Client: Which surface of the target does this nanobody cover? The target is an HPt domain-containing protein from Pedobacter.

Target sequence: MEPYSYQTIDLSYLKELSMGDTGYELEMAEKFVELVSDEMIQLAAYLEGGDIEALKRLVHKMRSTIYLMGLRPKLIIAIEAIEYEKLAAEQLKFHVDAILTVCRKAKEEVLLFLDKTR

Starting nanobody: QVQLVESGGGLVQAGGSLRLSCAASGRTSDIILVGWFRQAPGKEREIVGAILWGSGSTYYADSVRGRVTISRDYAQNTVYLQMNSLKPEDTAVYYCAAADDLGENLGLSADEYDYWGQGTQVTVSS

Predicted starting complex, target first:
Amino acid sequence: MEPYSYQTIDLSYLKELSMGDTGYELEMAEKFVELVSDEMIQLAAYLEGGDIEALKRLVHKMRSTIYLMGLRPKLIIAIEAIEYEKLAAEQLKFHVDAILTVCRKAKEEVLLFLDKTR
Amino acid sequence: QVQLVESGGGLVQAGGSLRLSCAASGRTSDIILVGWFRQAPGKEREIVGAILWGSGSTYYADSVRGRVTISRDYAQNTVYLQMNSLKPEDTAVYYCAAADDLGENLGLSADEYDYWGQGTQVTVSS
Repeated sequence: MEPYSYQTIDLSYLKELSMGDTGYELEMAEKFVELVSDEMIQLAAYLEGGDIEALKRLVHKMRSTIYLMGLRPKLIIAIEAIEYEKLAAEQLKFHVDAILTVCRKAKEEVLLFLDKTR
Repeated sequence: QVQLVESGGGLVQAGGSLRLSCAASGRTSDIILVGWFRQAPGKEREIVGAILWGSGSTYYADSVRGRVTISRDYAQNTVYLQMNSLKPEDTAVYYCAAADDLGENLGLSADEYDYWGQGTQVTVSS
């Protein structure tokens, strides 16, 4: 089993960008953990506070973070629903919680990647 | 290896209520999503709704929205489907299903579920 064959993240894009530079890979993975951790806290807070416009802005910003670790296939439907659709409160909560669920699993996998590579 | 057992099915009069249970056992710590599906005679299996195990947030198909509620009991590893205002067209075999990952369709497609119960029959008489 290859060290970057994971259930949630896909390191293919990061590997392509790094072109074998392990230092770059580690730097970007560490940045992902930091950014996604902050974004998850903000997502939960904006959802609880009912700040729909802040939610829309945040998920838009999160696209680059998400795509770096190959999360687009799992998250693009939820991101687009939050950004562009008129969602009832329960639908909005479901989509945000789906993003949080995927991001939590991704963070765990990136931490494992960092542990194995450092 | 998750095992799912549905219960609570039976015969009920139109307008009535019924609560189905889905008890999970085995490696249940990996479950992140539980869905309820139903299959009426001669029809394809369709989603009724789903619940994200960790957050408790729920999705409901339009055909049942407002008439069903999905909930969970962490301590008993059990998911419930409360059905109200039942109609004869709700007659079907009801299945619970579980997944340890979220797929591209956010659990709205049966193909995204890894574990299935045997089903429980719900019959709504007029």

Consultant: It covers a mostly helical face, where the target's F94, A98 and V102 form a nonpolar patch bordered by charged residues such as K74, D97 and K105. All structures and outcomes here are computed, and none is measured. Numbering runs sequentially along each chain, with no antibody scheme. Changes are always in the binder, and each mutant is built on and compared with the reference, the best design so far.

Client: Take S to Y at position 55 and S to L at 57, in CDR2. Both serines hydrogen-bond to the target's D97, and S57 also touches its K93. How does this mutant fare?

Consultant: It is predicted to fare far worse, with no reliable placement on the target. Small hydroxyl side chains suit an exposed carboxylate, and these bulkier ones probably cannot reproduce that pairing.

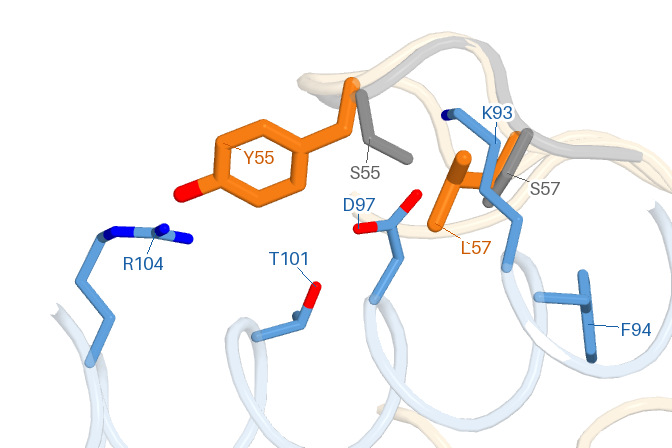
Y55 and L57 overlaid on the earlier pose near the target's K93 and D97, with old side chains gray, new ones orange and target residues blue. Throughout, dashed lines are the polar contacts of just the one model drawn; the description keeps to bonds found in a majority of the models.

Client: In CDR3, D101 forms salt bridges with the target's K74 and K105, while L102 rests on its A98, T101 and V102. True or false: D to M at 101 with L to Y at 102 strengthens binding.

Consultant: False; predicted binding is much weaker, and the pose is uncertain. Methionine cannot form salt bridges, and tyrosine may fit the nonpolar patch poorly.

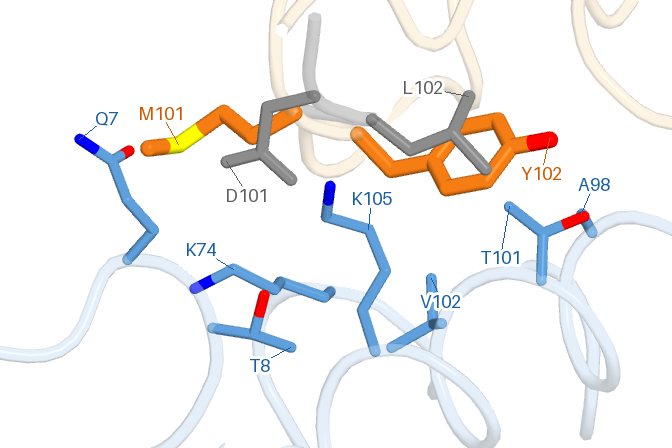
M101 and Y102 near the target's K74, A98 and K105.

Client: L52 in CDR2 lies against the target's F94, D97 and A98, and L106 in CDR3 against its A78. Would L to S at 52 with L to I at 106 cost binding?

Consultant: Yes, a great deal in the prediction, which finds no dependable pose. Serine likely leaves the patch poorly covered, though isoleucine's different branching could also matter.

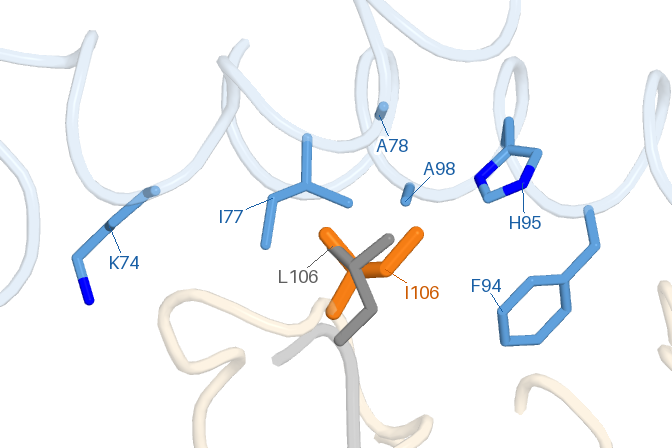
The change to I106 near the target's A78.

Client: Back at the lysine bridges and the neighboring leucine, how do D to S at 101 and L to I at 102 compare?

Consultant: They are predicted to fare worse. I102 keeps the nonpolar contacts but loses leucine's backbone hydrogen bond to the target's K74. Both bridges go, as does the binder's D100 backbone bond to K105. S57 gains a bond to the target's K93, but the lost charge pairing probably outweighs it.

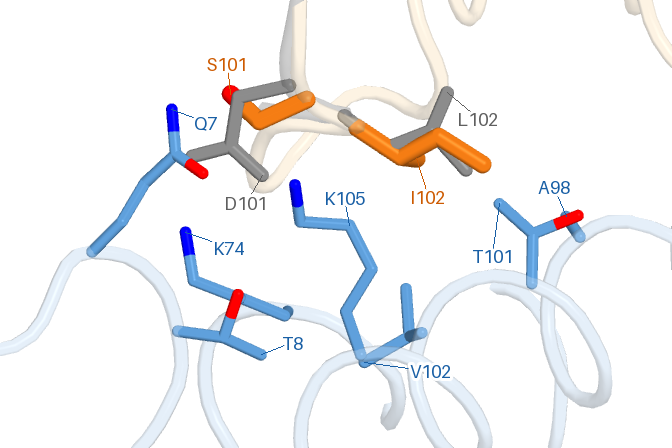
S101 and I102 near the target's K74, V102 and K105.

Client: I32 in CDR1 only grazes the target's T101 and K105, and D114 in CDR3 makes no lasting contact. Do I to T at 32 and D to S at 114 strengthen binding?

Consultant: Yes, predicted binding improves, and this mutant becomes the reference. T32 still only grazes the target and S114 stays clear, while the binder's L106 gains contact with the target's I77. These contacts do little to explain the gain.

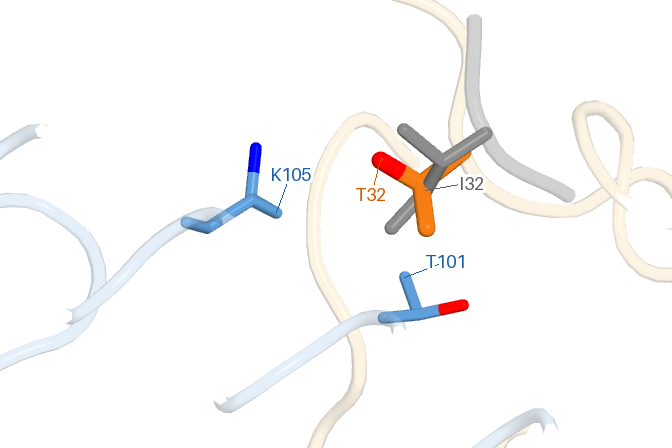
The change to T32 beside the target's T101 and K105.

Client: True or false: L to R at 52, on the target's F94 and A98, with S to N at 55, bonded to its D97, would cost binding.

Consultant: True; the predicted loss is large, leaving no credible pose. Arginine could in principle pair with the aspartate, but burying its charge against a nonpolar patch is probably costly.

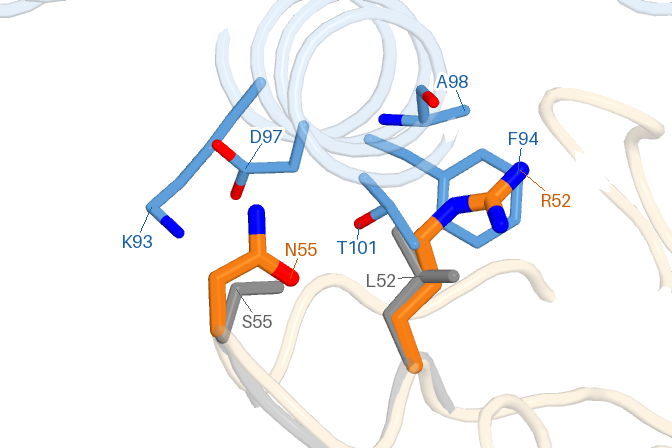
R52 and N55 overlaid on the earlier pose near the target's F94 and D97.

Client: How about L to H at 52 and S to H at 57? Both old residues touch the target's F94 and D97.

Consultant: That mutant is predicted to fare far worse, with no settled position. Two rigid, polar rings may match neither leucine's packing nor serine's compact hydrogen bond.

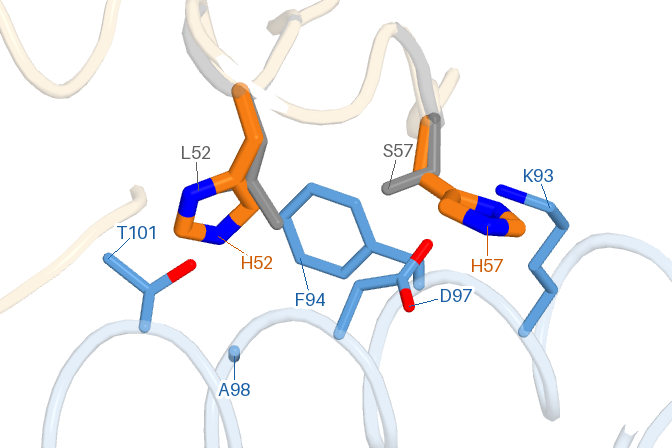
H52 and H57 overlaid on the earlier pose near the target's F94 and D97.

Client: L102 covers the target's A98, T101 and V102, and L106 its I77 and A78. Is binding stronger with L to S at 102 and L to T at 106?

Consultant: No, it is expected to be much weaker, and no trustworthy complex emerges. Shorter, polar side chains presumably bury too little of the nonpolar surface.

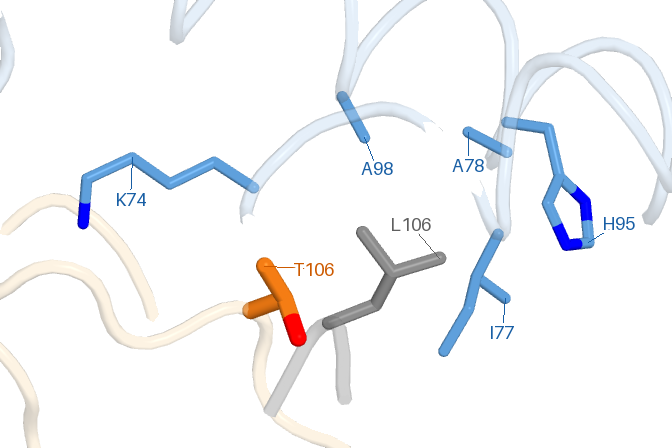
T106 overlaid on the earlier pose near the target's I77 and A78.

Client: S57 bonds to the target's D97 beside its K93, and the binder's D101 now bridges to K74 alone. Would S to R at 57 with D to S at 101 cost binding?

Consultant: Yes, the computed loss is severe and the placement unreliable. Serine removes the bridge, while arginine may crowd the site and repel the target's K93.

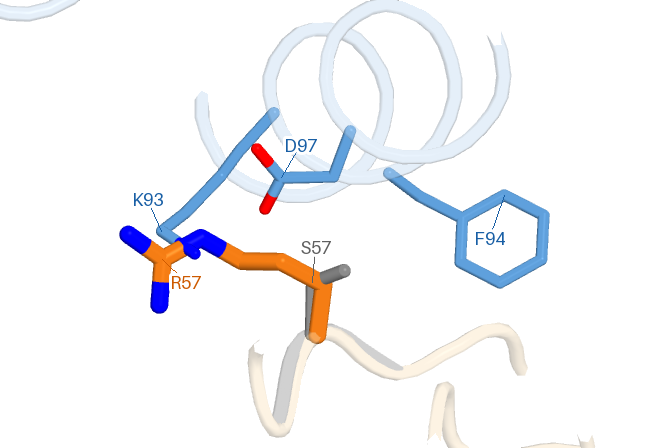
R57 overlaid on the earlier pose near the target's K93, F94 and D97.

Client: How do L to N at 52 and S to D at 55 fare, replacing the contact with the target's F94 and a hydrogen bond to its D97?

Consultant: Far worse in the prediction, with no convincing pose. Asparagine is roughly leucine's size but polar, and aspartate would likely face a like charge.

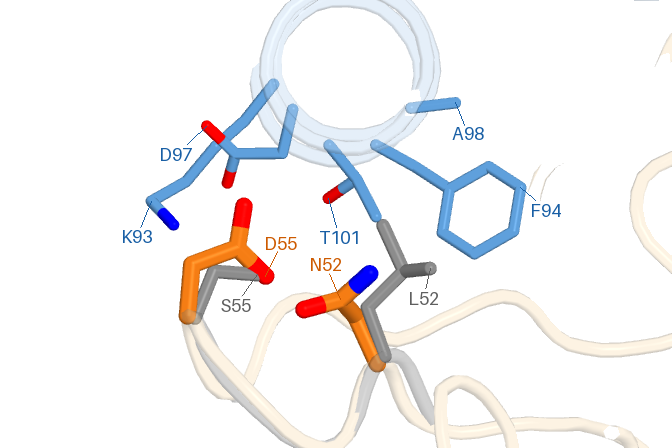
N52 and D55 overlaid on the earlier pose near the target's F94 and D97.

Client: Y59 in CDR2 leans on the target's F94, and D101 meets its Q7 and K74. True or false: Y to E at 59 with D to E at 101 strengthens binding.

Consultant: True, predicted binding improves, and both changes enter the reference. Each glutamate keeps those contacts, although L102 loses its backbone bond to the target's K74 and its contact with T101. Added negative charge may suit this lysine-rich face, but neither change can be credited alone.

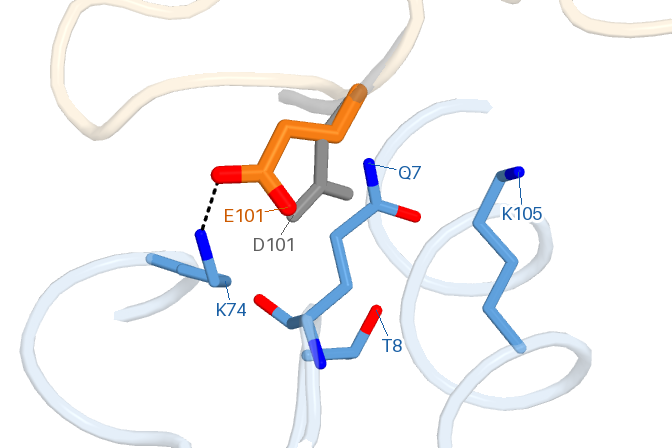
The change to E101 near the target's Q7, K74 and K105.

Client: Would S to L at 57 with E to V at 59 cost binding? Both old residues touch the target's F94, and the serine bonds to its D97.

Consultant: Yes, the predicted drop is steep, and the pose is unresolved. Nonpolar side chains might seem apt beside a phenylalanine, but losing the hydroxyl and the charge probably matters more.

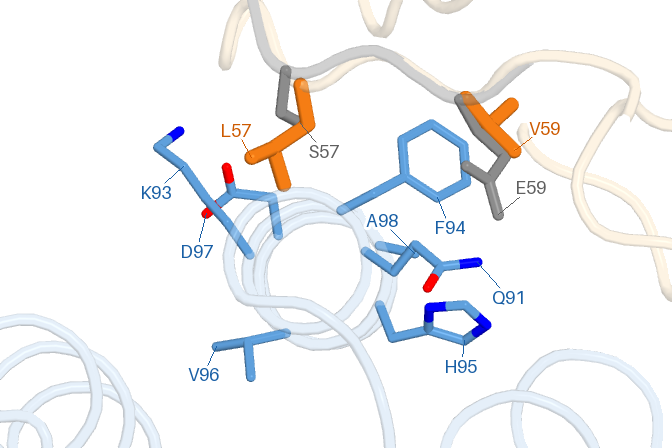
L57 and V59 overlaid on the earlier pose near the target's F94 and D97.

Client: In the current reference, T32 hydrogen-bonds to the target's K105, and L106 sits on its I77 and A78. How do T to I at 32 and L to Y at 106 fare?

Consultant: They are predicted to fare worse. Y106 bonds to the target's backbone at K74, L75 and A78 and reaches its F94, and neighboring CDR3 residues gain contacts too. I32, however, loses the bond to K105. That may be the cost, and more contacts evidently need not mean a better design.

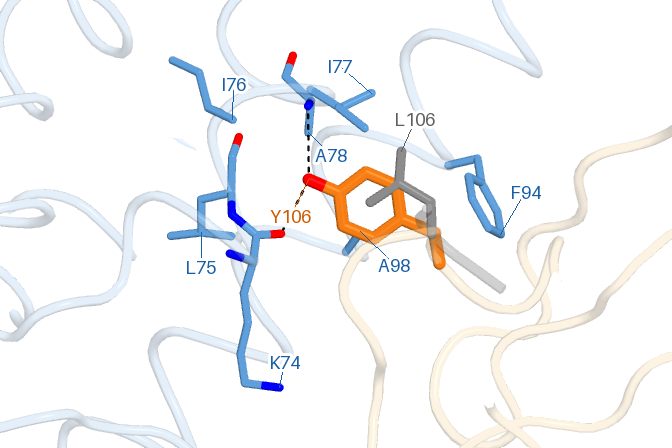
The change to Y106 near the target's K74, L75, A78 and F94.

Client: T58 in CDR2 just brushes the target's E90 and F94, while E101 bridges to its K74. Do T to W at 58 and E to H at 101 strengthen binding?

Consultant: No, modelled binding weakens. Tryptophan adds no real contact, histidine touches only the target's Q7, and S57 slips off its F94. The missing salt bridge is a likely cause.

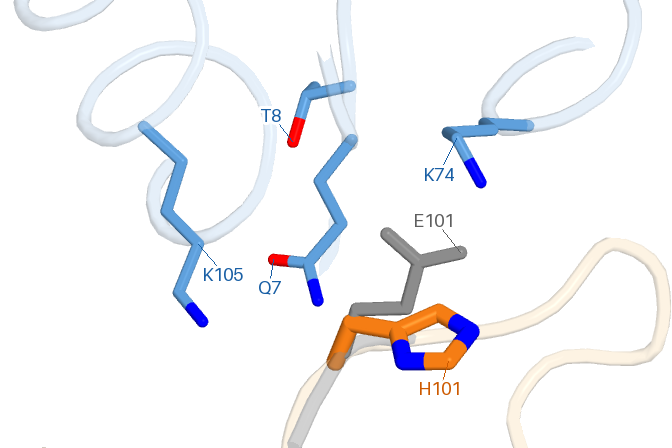
The change to H101 near the target's Q7 and K74.

Client: True or false: L to M at 52, on the target's F94 and A98, with G to P at 103, which skims its K74, would cost binding.

Consultant: True; much is lost in the prediction, including any clear pose. Methionine is nonpolar but shaped differently, and proline may distort CDR3 by restricting its backbone. Either could be responsible.

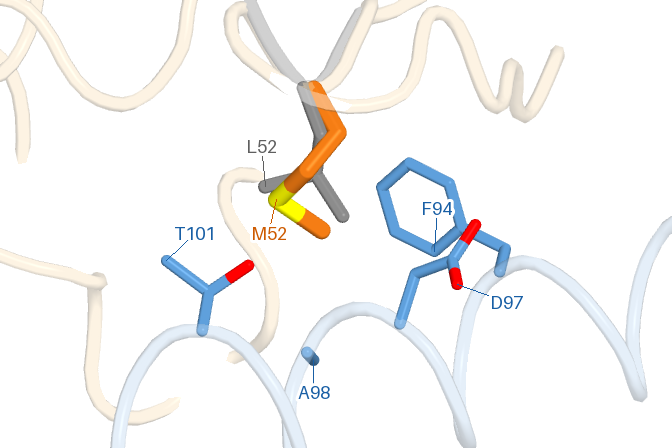
The change to M52 near the target's F94 and A98.

Client: How do L to G at 52 and E to Y at 101 compare, given leucine's contact with the target's F94 and glutamate's bridge to its K74?

Consultant: They are predicted to fare far worse, with no dependable placement. Glycine has no side chain to pack and tyrosine no charge, so two anchors probably go together.

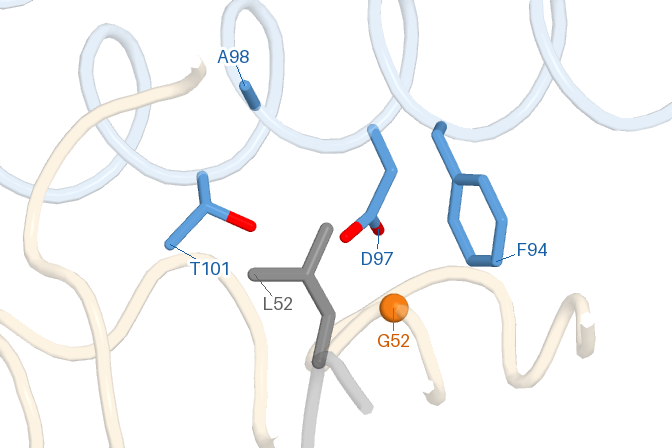
The change to G52 near the target's F94 and A98.

Client: S55 bonds to the target's D97, and L102 covers its A98 and V102. Do S to F at 55 and L to F at 102 strengthen binding?

Consultant: No, predicted binding is weaker, though both rings find a place. F55 lies against the target's D97, L100 and T101. F102 keeps leucine's contacts and gains the backbone bond to K74, and L106 reaches the target's H95. The extra packing seemingly fails to replace serine's hydrogen bond.

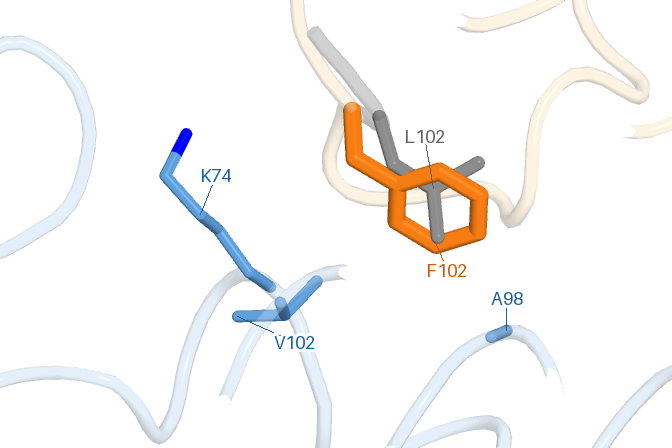
The change to F102 near the target's K74, A98 and V102.

Client: Neither L33 in CDR1 nor G54 in CDR2 makes steady contact with the target. Would L to I at 33 with G to D at 54 cost binding?

Consultant: No, predicted binding improves, and both changes are kept. D54 forms a salt bridge with the target's R104, I33 stays out of contact, and L102 regains its backbone bond to K74. The new charge pair is the likeliest reason, although it is not tested alone.

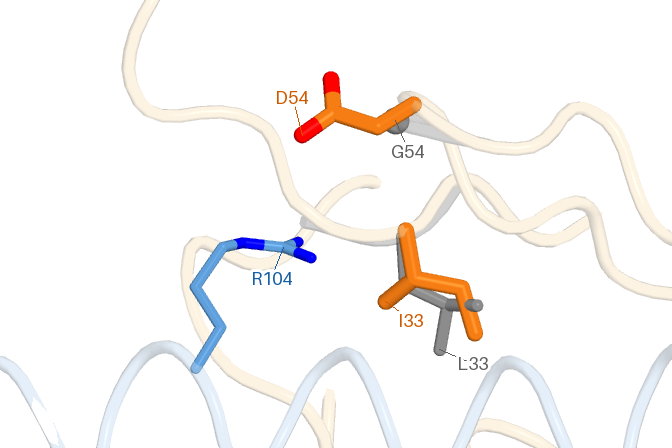
The changes to D54 and I33, with the target's R104.

Client: Which design is best overall?

Consultant: That last mutant, which is predicted to bind far better than the start, with a confidently modelled interface. It carries T32, I33, D54, E59, E101 and S114.

Final sequence: QVQLVESGGGLVQAGGSLRLSCAASGRTSDITIVGWFRQAPGKEREIVGAILWDSGSTEYADSVRGRVTISRDYAQNTVYLQMNSLKPEDTAVYYCAAADELGENLGLSADEYSYWGQGTQVTVSS

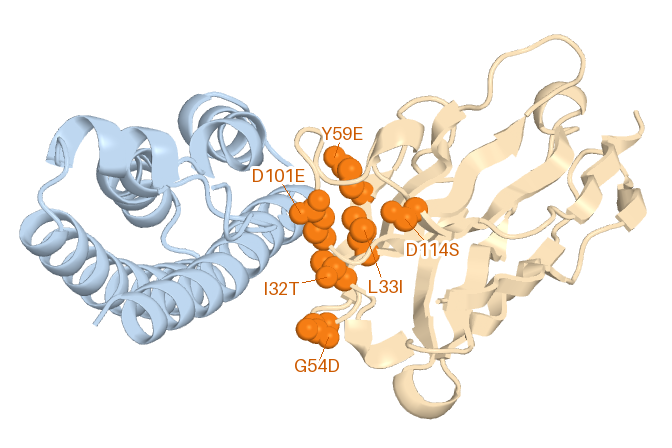
The final complex, with the target pale blue, the binder pale orange and side chains that differ from the start as orange spheres.

Client: So what does this target want from a binder?

Consultant: The predictions favor a nonpolar center with a polar, acidic rim. The binder's leucines at 52, 102 and 106 cover the target's F94, A98, V102, I77 and A78. Serines at 55 and 57 hydrogen-bond to its D97. Acidic side chains at 54 and 101 pair with its R104 and K74, threonine at 32 can bond to its K105, and position 59 accepts glutamate beside its F94.

They disfavor swapping those leucines, especially for small or polar residues, putting bulk at 55 or 57, and removing the negative charge at 101. Since every mutant carries two changes, the case for any single position remains an inference.